The target was an allene oxide cyclase barrel-like domain-containing protein from bacteria.

Target sequence: MRTSHLVATATLALGLVAGTGGTAWAGGVERFTLPDEQFPVDNPCTGASTLLTLTDQQLLVREAEDGNGAFHITQHVAADWHTEDGFSGRFRDNFGVTDADPGTFTDFVLHQQVRFVGRNASGRVAKFRGSYVVRQTPDGPRAQVEFEEATCVGR

Starting nanobody, numbered sequentially along the chain: QVQLVESGGGLVQAGGSLTLSCVASGRLFSLYSMGWFRQAPGKEREFVAAINAGGTSTNYADSVKGRFTISRDDAKNTVYLQMNSLKPEETAVYYCAASRRMEASDDEDDYDYWGQGTQVTVSS

Predicted starting complex, target first:
Amino acid sequence: MRTSHLVATATLALGLVAGTGGTAWAGGVERFTLPDEQFPVDNPCTGASTLLTLTDQQLLVREAEDGNGAFHITQHVAADWHTEDGFSGRFRDNFGVTDADPGTFTDFVLHQQVRFVGRNASGRVAKFRGSYVVRQTPDGPRAQVEFEEATCVGR
Amino acid sequence: QVQLVESGGGLVQAGGSLTLSCVASGRLFSLYSMGWFRQAPGKEREFVAAINAGGTSTNYADSVKGRFTISRDDAKNTVYLQMNSLKPEETAVYYCAASRRMEASDDEDDYDYWGQGTQVTVSS
């Protein structure tokens, strides 16, 4: 699919149609794929510990420079998850801006509260609430989740 | 978007050593995995070495294992290829590449951004 290229593009010939002039923000968007992660969780629907796996972890990073030269990033995460005992779901979250000094940005940290909501084949629903953190580690950027609360609803 | 610029290529005698550098633009370098590829005249481009985001895992083509070392310095936005015991058949243009997949891949198709290359010539 073409971008910025419609017949309407032909009517916007100059200055702004160069696609770069006149905005207070210039930046790009990148989508990174993080490795799968696995960690134990107490399943509130079964009363037992199980392994929860995160897959298809997507980190969308948008960076922009404002009109004063200050740097901003916006981060969004999404991941599929499932447990060995048969629950699955997907979460998607928004994350605040982390300003970084140009030329010194060598670490990456994402930290936010998340809710994992998913169900099993029989229709029971598990809800997990916790902190999702992406940190630089010796193995590269890795996600961690610390669950604070979990509830079971439905059949 | 990242822009990549290789340097350090040149003429070296067989058995000699050379260090290639690749400088990346932008503030997100630490999130990319990085690779080196090479293309000799009349041949397809081939994998040489890769390093994951974070620098803790590397992958090498069998033909260069033990002689070449890939490394990265995230504070300088730079990836390096140390090449030792060079052979004439390693004469090629060497390309730096960056991937939005964080693992050290040997698959050319996993790489999203490429430099223009630097020539390495190994004389006999």

Nothing was measured in the laboratory, and all structures and effects on binding are model predictions.

## Mutant 1: L31Y and Y32T

The CDR1 mutations L31Y and Y32T together seemed to hurt predicted binding severely. In the starting design, binder L31 lay against target F32 and F108, while binder Y32 hydrogen-bonded to target E30 and touched F32. The mutant could not be placed reliably on the target. Threonine is probably too short to replace both tyrosine contacts, but the pair did not separate the two effects.

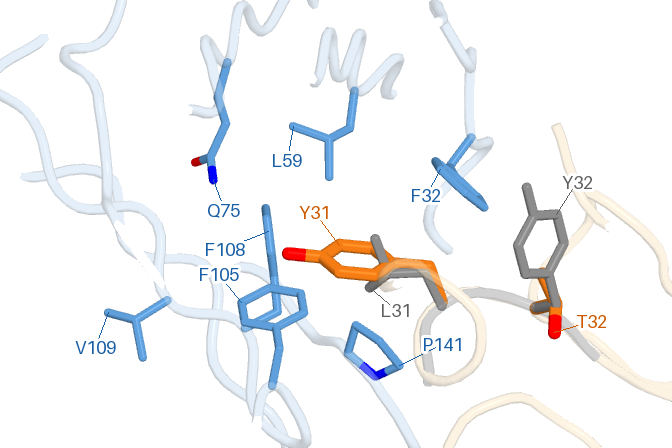
L31Y and Y32T overlaid on the earlier pose near target F32, Q75 and F108, with old side chains gray, new ones orange and target residues blue. Here and below, any dashes link polar atoms that lie close in one sampled model; a bond that most other predictions lack is treated as absent in the text.

## Mutant 2: R27W and G54T

With R27W and G54T, the design was predicted to be far worse than the best design so far, still the starting sequence. Binder R27 in CDR1 had rested on target F71 and P102, and G54 in CDR2 had grazed target Q136, P138 and G140. No dependable pose emerged. Both mutations added bulk, and either could have crowded the interface.

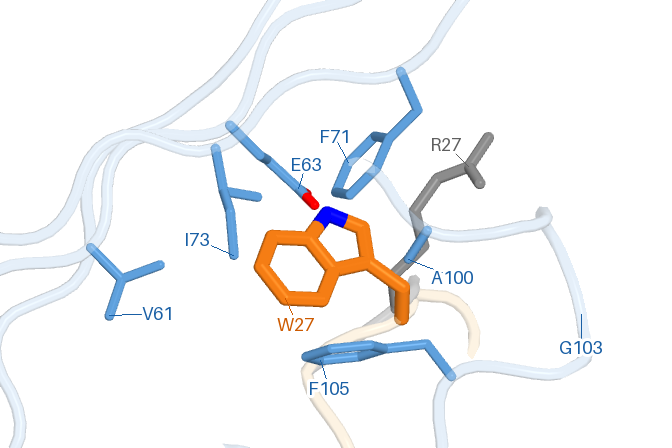
R27W overlaid on the earlier pose near target E63, F71 and I73.

## Mutant 3: R27I and Y32R

The R27I and Y32R mutant was modelled to bind much less favorably, and its placement was uncertain. Isoleucine shortened the side chain that had reached target F71 and P102. Arginine at binder position 32 could in principle pair with target E30, but it removed the ring that had met target F32.

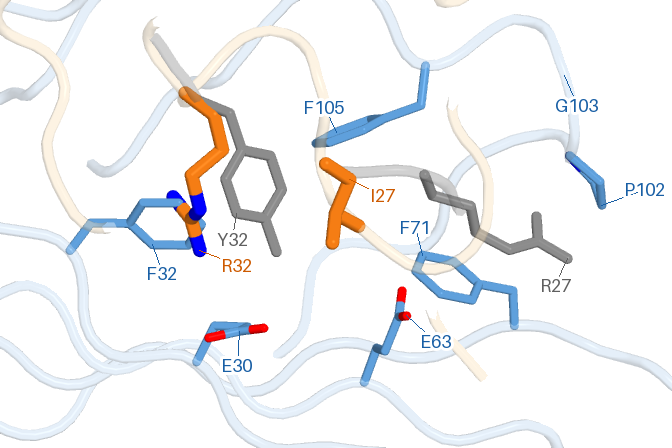
R27I and Y32R overlaid on the earlier pose near target E30, F32, F71 and P102.

## Mutant 4: G54S and E103R

The computed effect of G54S with E103R was strongly detrimental, leaving no credible pose. Binder G54 had only skimmed the target around P138, and E103 in CDR3 had only brushed target P35. Such faint contacts did not explain so large a loss.

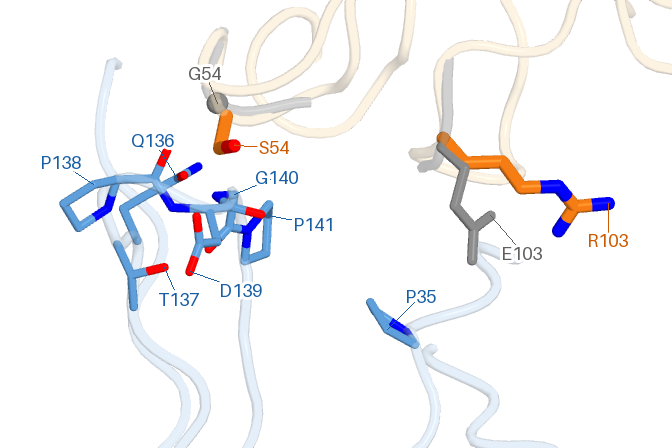
G54S and E103R overlaid on the earlier pose near target P35, Q136 and P138.

## Mutant 5: R27L and M102N

R27L with M102N appeared to weaken predicted binding greatly, and the complex could not be modelled with confidence. Binder M102 in CDR3 had sat against target F32, L34 and P141. The shorter, polar asparagine plausibly suited that nonpolar patch poorly, although the loss of binder R27 beside target F71 may also have mattered.

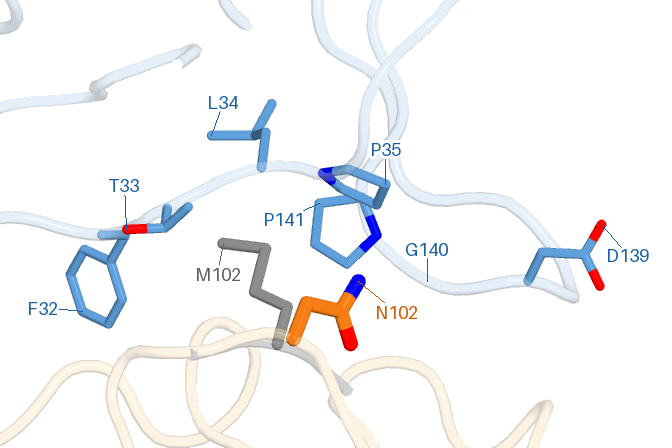
M102N overlaid on the earlier pose near target F32, L34 and P141.

## Mutant 6: Y32K

Y32K alone was predicted to be far worse than the best design so far and gave no reliable pose. Lysine offered a positive charge to target E30, but that apparently did not compensate for removing a tyrosine that both hydrogen-bonded to E30 and contacted the ring of target F32.

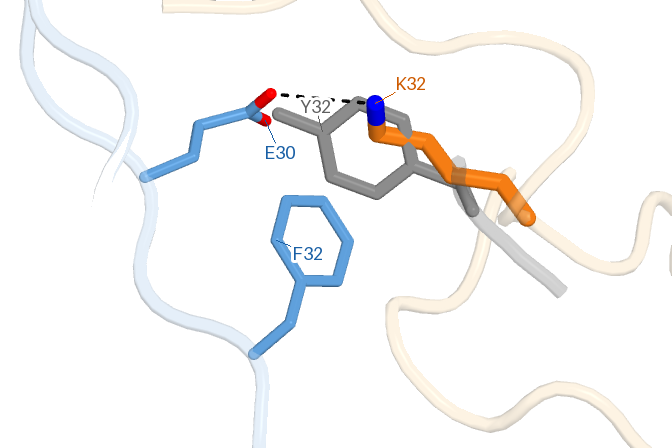
Y32K beside target E30 and F32.

## Mutant 7: R27F and Y113L

Combining R27F and Y113L made modelled binding much less favorable, with no well-defined pose. Binder Y113 in CDR3 had leaned on target E30 and hydrogen-bonded to it, and leucine has no group to make that bond. Phenylalanine might seem a natural partner for target F71, but its own effect could not be separated.

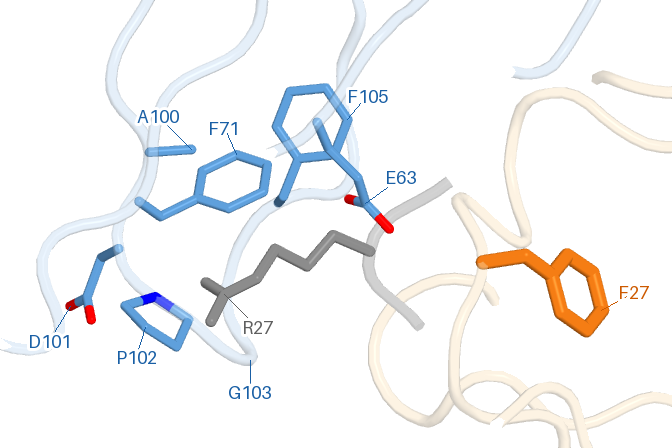
R27F overlaid on the earlier pose near target E63, F71 and P102.

## Mutant 8: L31I

L31I proved strongly detrimental in the prediction, and the binder's position became uncertain. Isoleucine matches leucine in size and is similarly nonpolar, but branches closer to the backbone. The contact with target F32 and F108 therefore seemed to depend on shape as well as hydrophobicity.

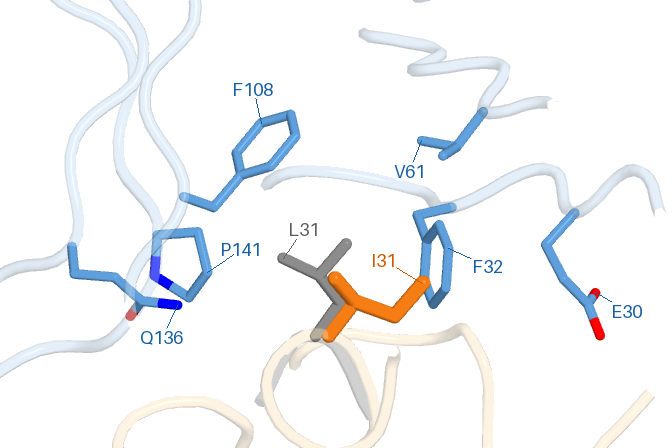
L31I overlaid on the earlier pose near target F32, V61 and F108.

## Mutant 9: T56I

T56I in CDR2 seemed to matter little for predicted binding and was not carried forward. Binder T56 had touched target P138 and hydrogen-bonded to its backbone. In a shifted pose, isoleucine kept the contact without the bond, suggesting that the hydroxyl was dispensable at this target loop.

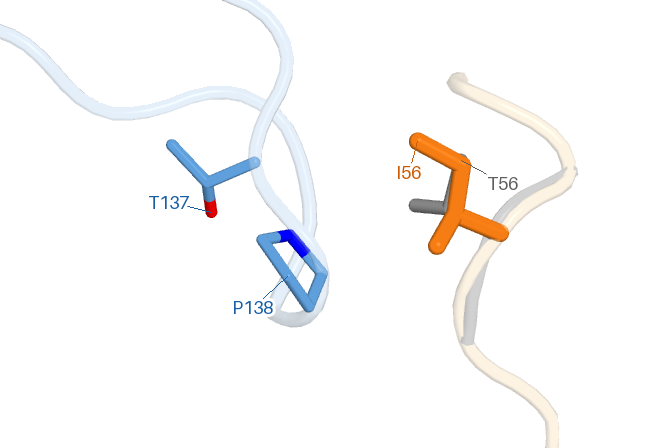
T56I near target T137 and P138, with the old binder overlaid on the new pose.

## Mutant 10: R27L and R100F

The pairing of R27L and R100F was predicted to be far worse than the best design so far. Binder R100 in CDR3 had lain along the target strand at E30, R31 and F32, with a salt bridge to E30 and a backbone-to-backbone hydrogen bond to T33. The mutant had no trustworthy pose. Phenylalanine cannot form the salt bridge, a plausible cause, though binder R27 was lost too.

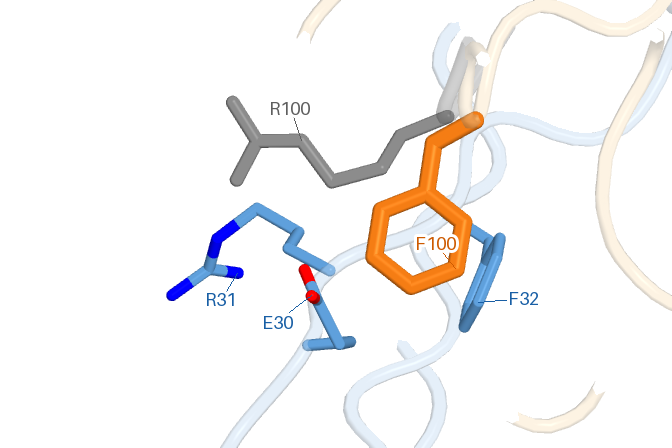
R100F overlaid on the earlier pose near target E30, R31 and F32.

## Mutant 11: R27L and R100Y

The R27L and R100Y mutant was also expected to bind much less favorably and could not be positioned confidently. Tyrosine could donate a hydrogen bond to target E30, yet it did not rescue the design. Because this mutant and the previous one shared R27L, neither isolated the role of the charge at binder position 100.

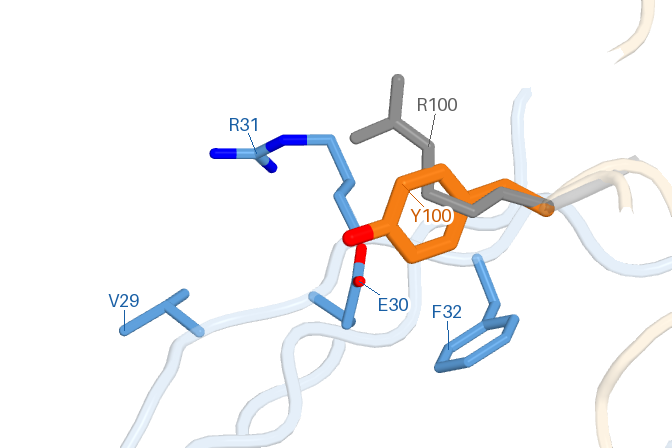
R100Y overlaid on the earlier pose near target E30, R31 and F32.

## Mutant 12: L28D

The computed verdict on L28D in CDR1 was a large loss, with no reliable pose. Binder L28 had nestled against target F32, V61 and E63. Aspartate probably fared badly because it brought a negative charge to two nonpolar side chains and a glutamate.

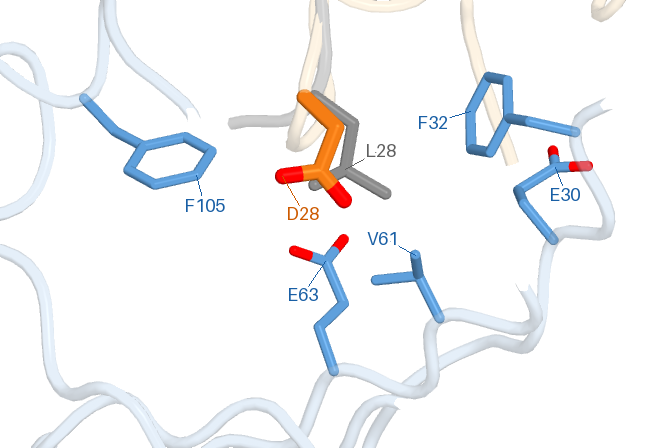
L28D overlaid on the earlier pose near target F32, V61 and E63.

## Mutant 13: T56N and R100M

T56N with R100M seemed to damage predicted binding badly, leaving the pose unresolved. Methionine is long and flexible like arginine but cannot form a salt bridge with target E30. Since binder position 56, beside target P138, had tolerated isoleucine, R100M was the likelier cause, although asparagine was not tested alone.

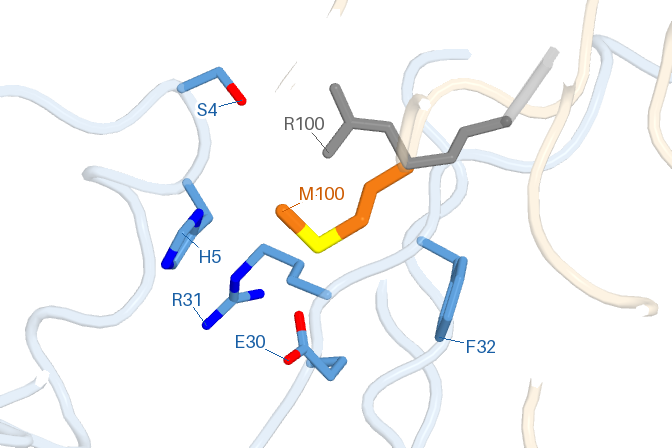
R100M with target E30, R31 and F32.

## Mutant 14: Y32R

Y32R alone was predicted to be far worse than the best design so far, again without a dependable pose. This mutation was thus sufficient to account for the loss in mutant 3. Neither arginine nor lysine could stand in for the binder's tyrosine, which suggested that its ring against target F32 mattered more than a charge near E30.

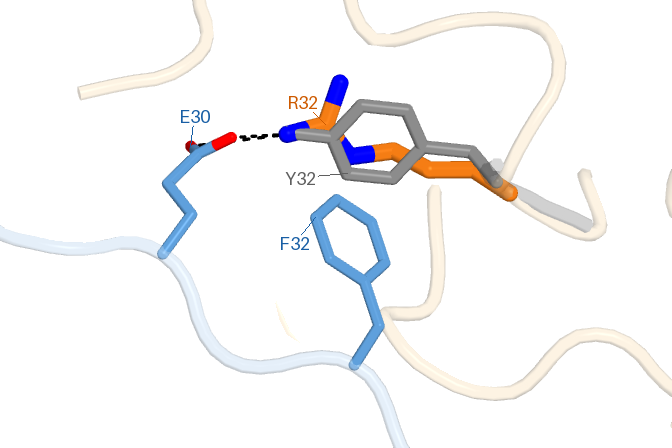
Y32R beside target E30 and F32.

## Mutant 15: L31Y

L31Y alone was modelled to bind more favorably and became the best design so far. The tyrosine kept leucine's contacts with target F32 and F108, reached L59, V61, Q75 and F105 as well, and hydrogen-bonded to Q75. The pose shifted, and binder L28 lost contact with target F32.

The ring apparently filled a largely nonpolar site more completely than leucine or isoleucine, while its hydroxyl found a polar partner. This result also pointed to Y32T as the damaging mutation in mutant 1.

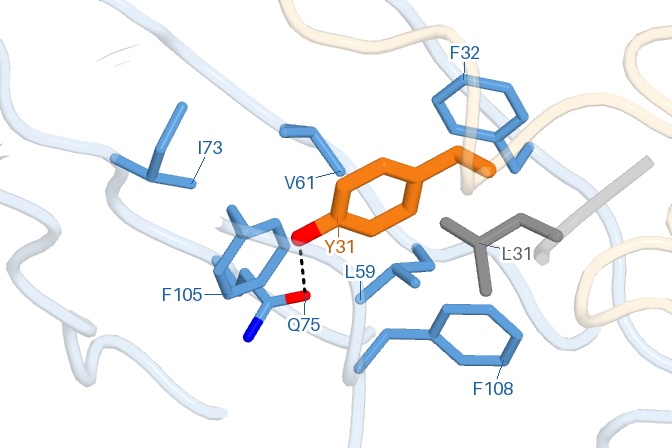
L31Y among target F32, L59, V61, Q75, F105 and F108.

## Mutant 16: S57G and R100K

Adding S57G and R100K to the L31Y design was computed to be beneficial, and both were carried forward. Binder K100 preserved the salt bridge to target E30, the contact with F32 and the backbone bond to T33. It lay against target R31, whereas arginine in the L31Y design had lain against E30. Binder L28 regained its contact with target F32.

Position 57 in CDR2 only grazed target P138, whether serine or glycine. Neither mutation could be credited alone, but lysine was the only replacement at binder position 100 that kept both a positive charge and a credible pose.

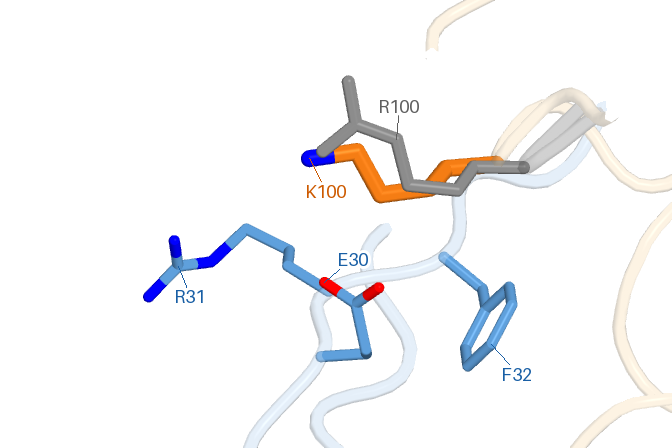
R100K beside target E30, R31 and F32.

## Mutant 17: G54S

G54S, added to the design carrying L31Y, S57G and R100K, seemed to hurt predicted binding severely and was dropped. Binder G54 had only brushed target Q136, whereas serine pressed against Q136 and P141. Elsewhere, binder L28 lost target F32 and binder E103 lost target P35.

Even a small side chain may have wedged the partners apart or disturbed a loop conformation that needed glycine. Either explanation would also fit the losses in mutants 2 and 4.

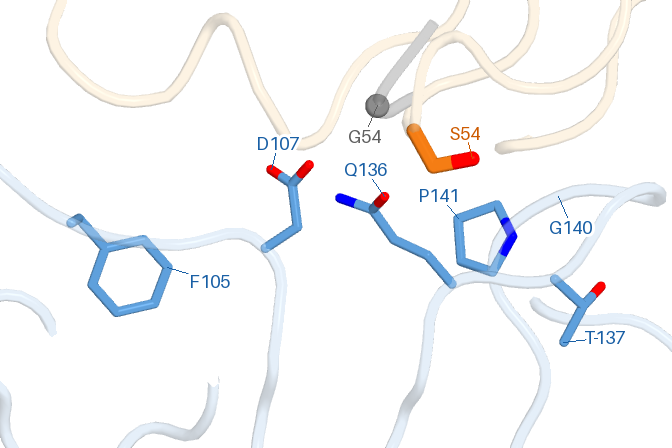
G54S near target Q136, G140 and P141.

## Mutant 18: L28W and Y31W

With L28W and Y31W, the design was predicted to be worse than the best design so far, and neither mutation was kept. The pose shifted. Binder W28 retained target F32 and V61, exchanged E30 and I73 for L59, D107 and V109, and hydrogen-bonded to E63. Binder W31 retained target F32 and L59 but moved toward L34, V109, V134 and P141, bonding to D107 instead of Q75.

Binder R27 gained a salt bridge to target E63, S30 bonded to target Q136, and T56 switched its bond from the backbone of target T137 to that of P138. However, binder M102 lost its backbone bond to target T33, and E103 lost target P35. The two large rings may have improved CDR1's reach at the expense of CDR3's fit.

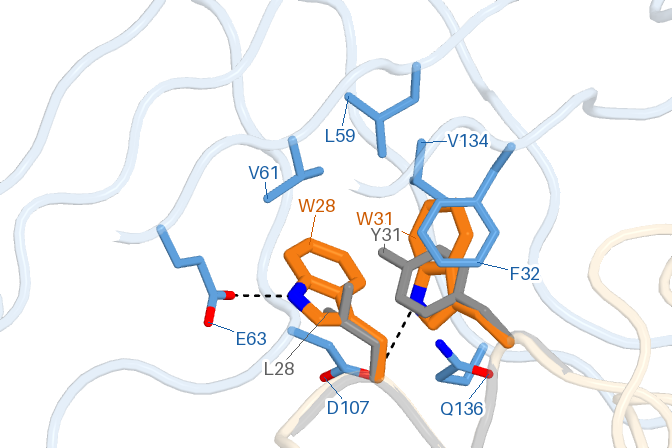
L28W and Y31W near target F32, L59, E63 and D107, with the old binder overlaid on the new pose.

## Best design and target preferences

The best design overall was mutant 16, carrying L31Y, S57G and R100K. It was predicted to bind far better than the starting nanobody, with moderate confidence in the modelled interface.

Final sequence: QVQLVESGGGLVQAGGSLTLSCVASGRLFSYYSMGWFRQAPGKEREFVAAINAGGTGTNYADSVKGRFTISRDDAKNTVYLQMNSLKPEETAVYYCAASKRMEASDDEDDYDYWGQGTQVTVSS

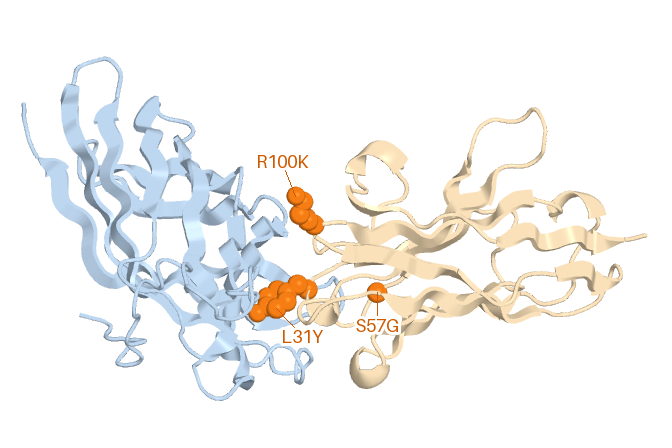
The whole final complex, with the target pale blue, the binder pale orange and the side chains that differ from the start as orange spheres.

The predictions favored an interface built around the target strand from E30 to T33. Target E30 was best served by a positive side chain at binder position 100, lysine in the best design, with hydrogen bonds from binder Y32, Y113 and the backbone of Q1. Target T33 paired with the backbone of binder K100 and M102.

Around target F32, the predictions favored well-fitted nonpolar and aromatic side chains. These were leucine at binder position 28, tyrosine at 31 to reach target Q75, tyrosine at 32, and methionine at 102 against target L34, F105 and P141. Near target Q136 they favored glycine at binder position 54, while position 56 accepted threonine or isoleucine.

The predictions argued against aspartate at binder position 28, isoleucine at 31, lysine, arginine or threonine at 32, a side chain at 54, and paired tryptophans at 28 and 31. Replacing binder R27, M102 or Y113, or removing the charge at position 100, also went with large predicted losses, but only in double mutants, so those cautions were less certain.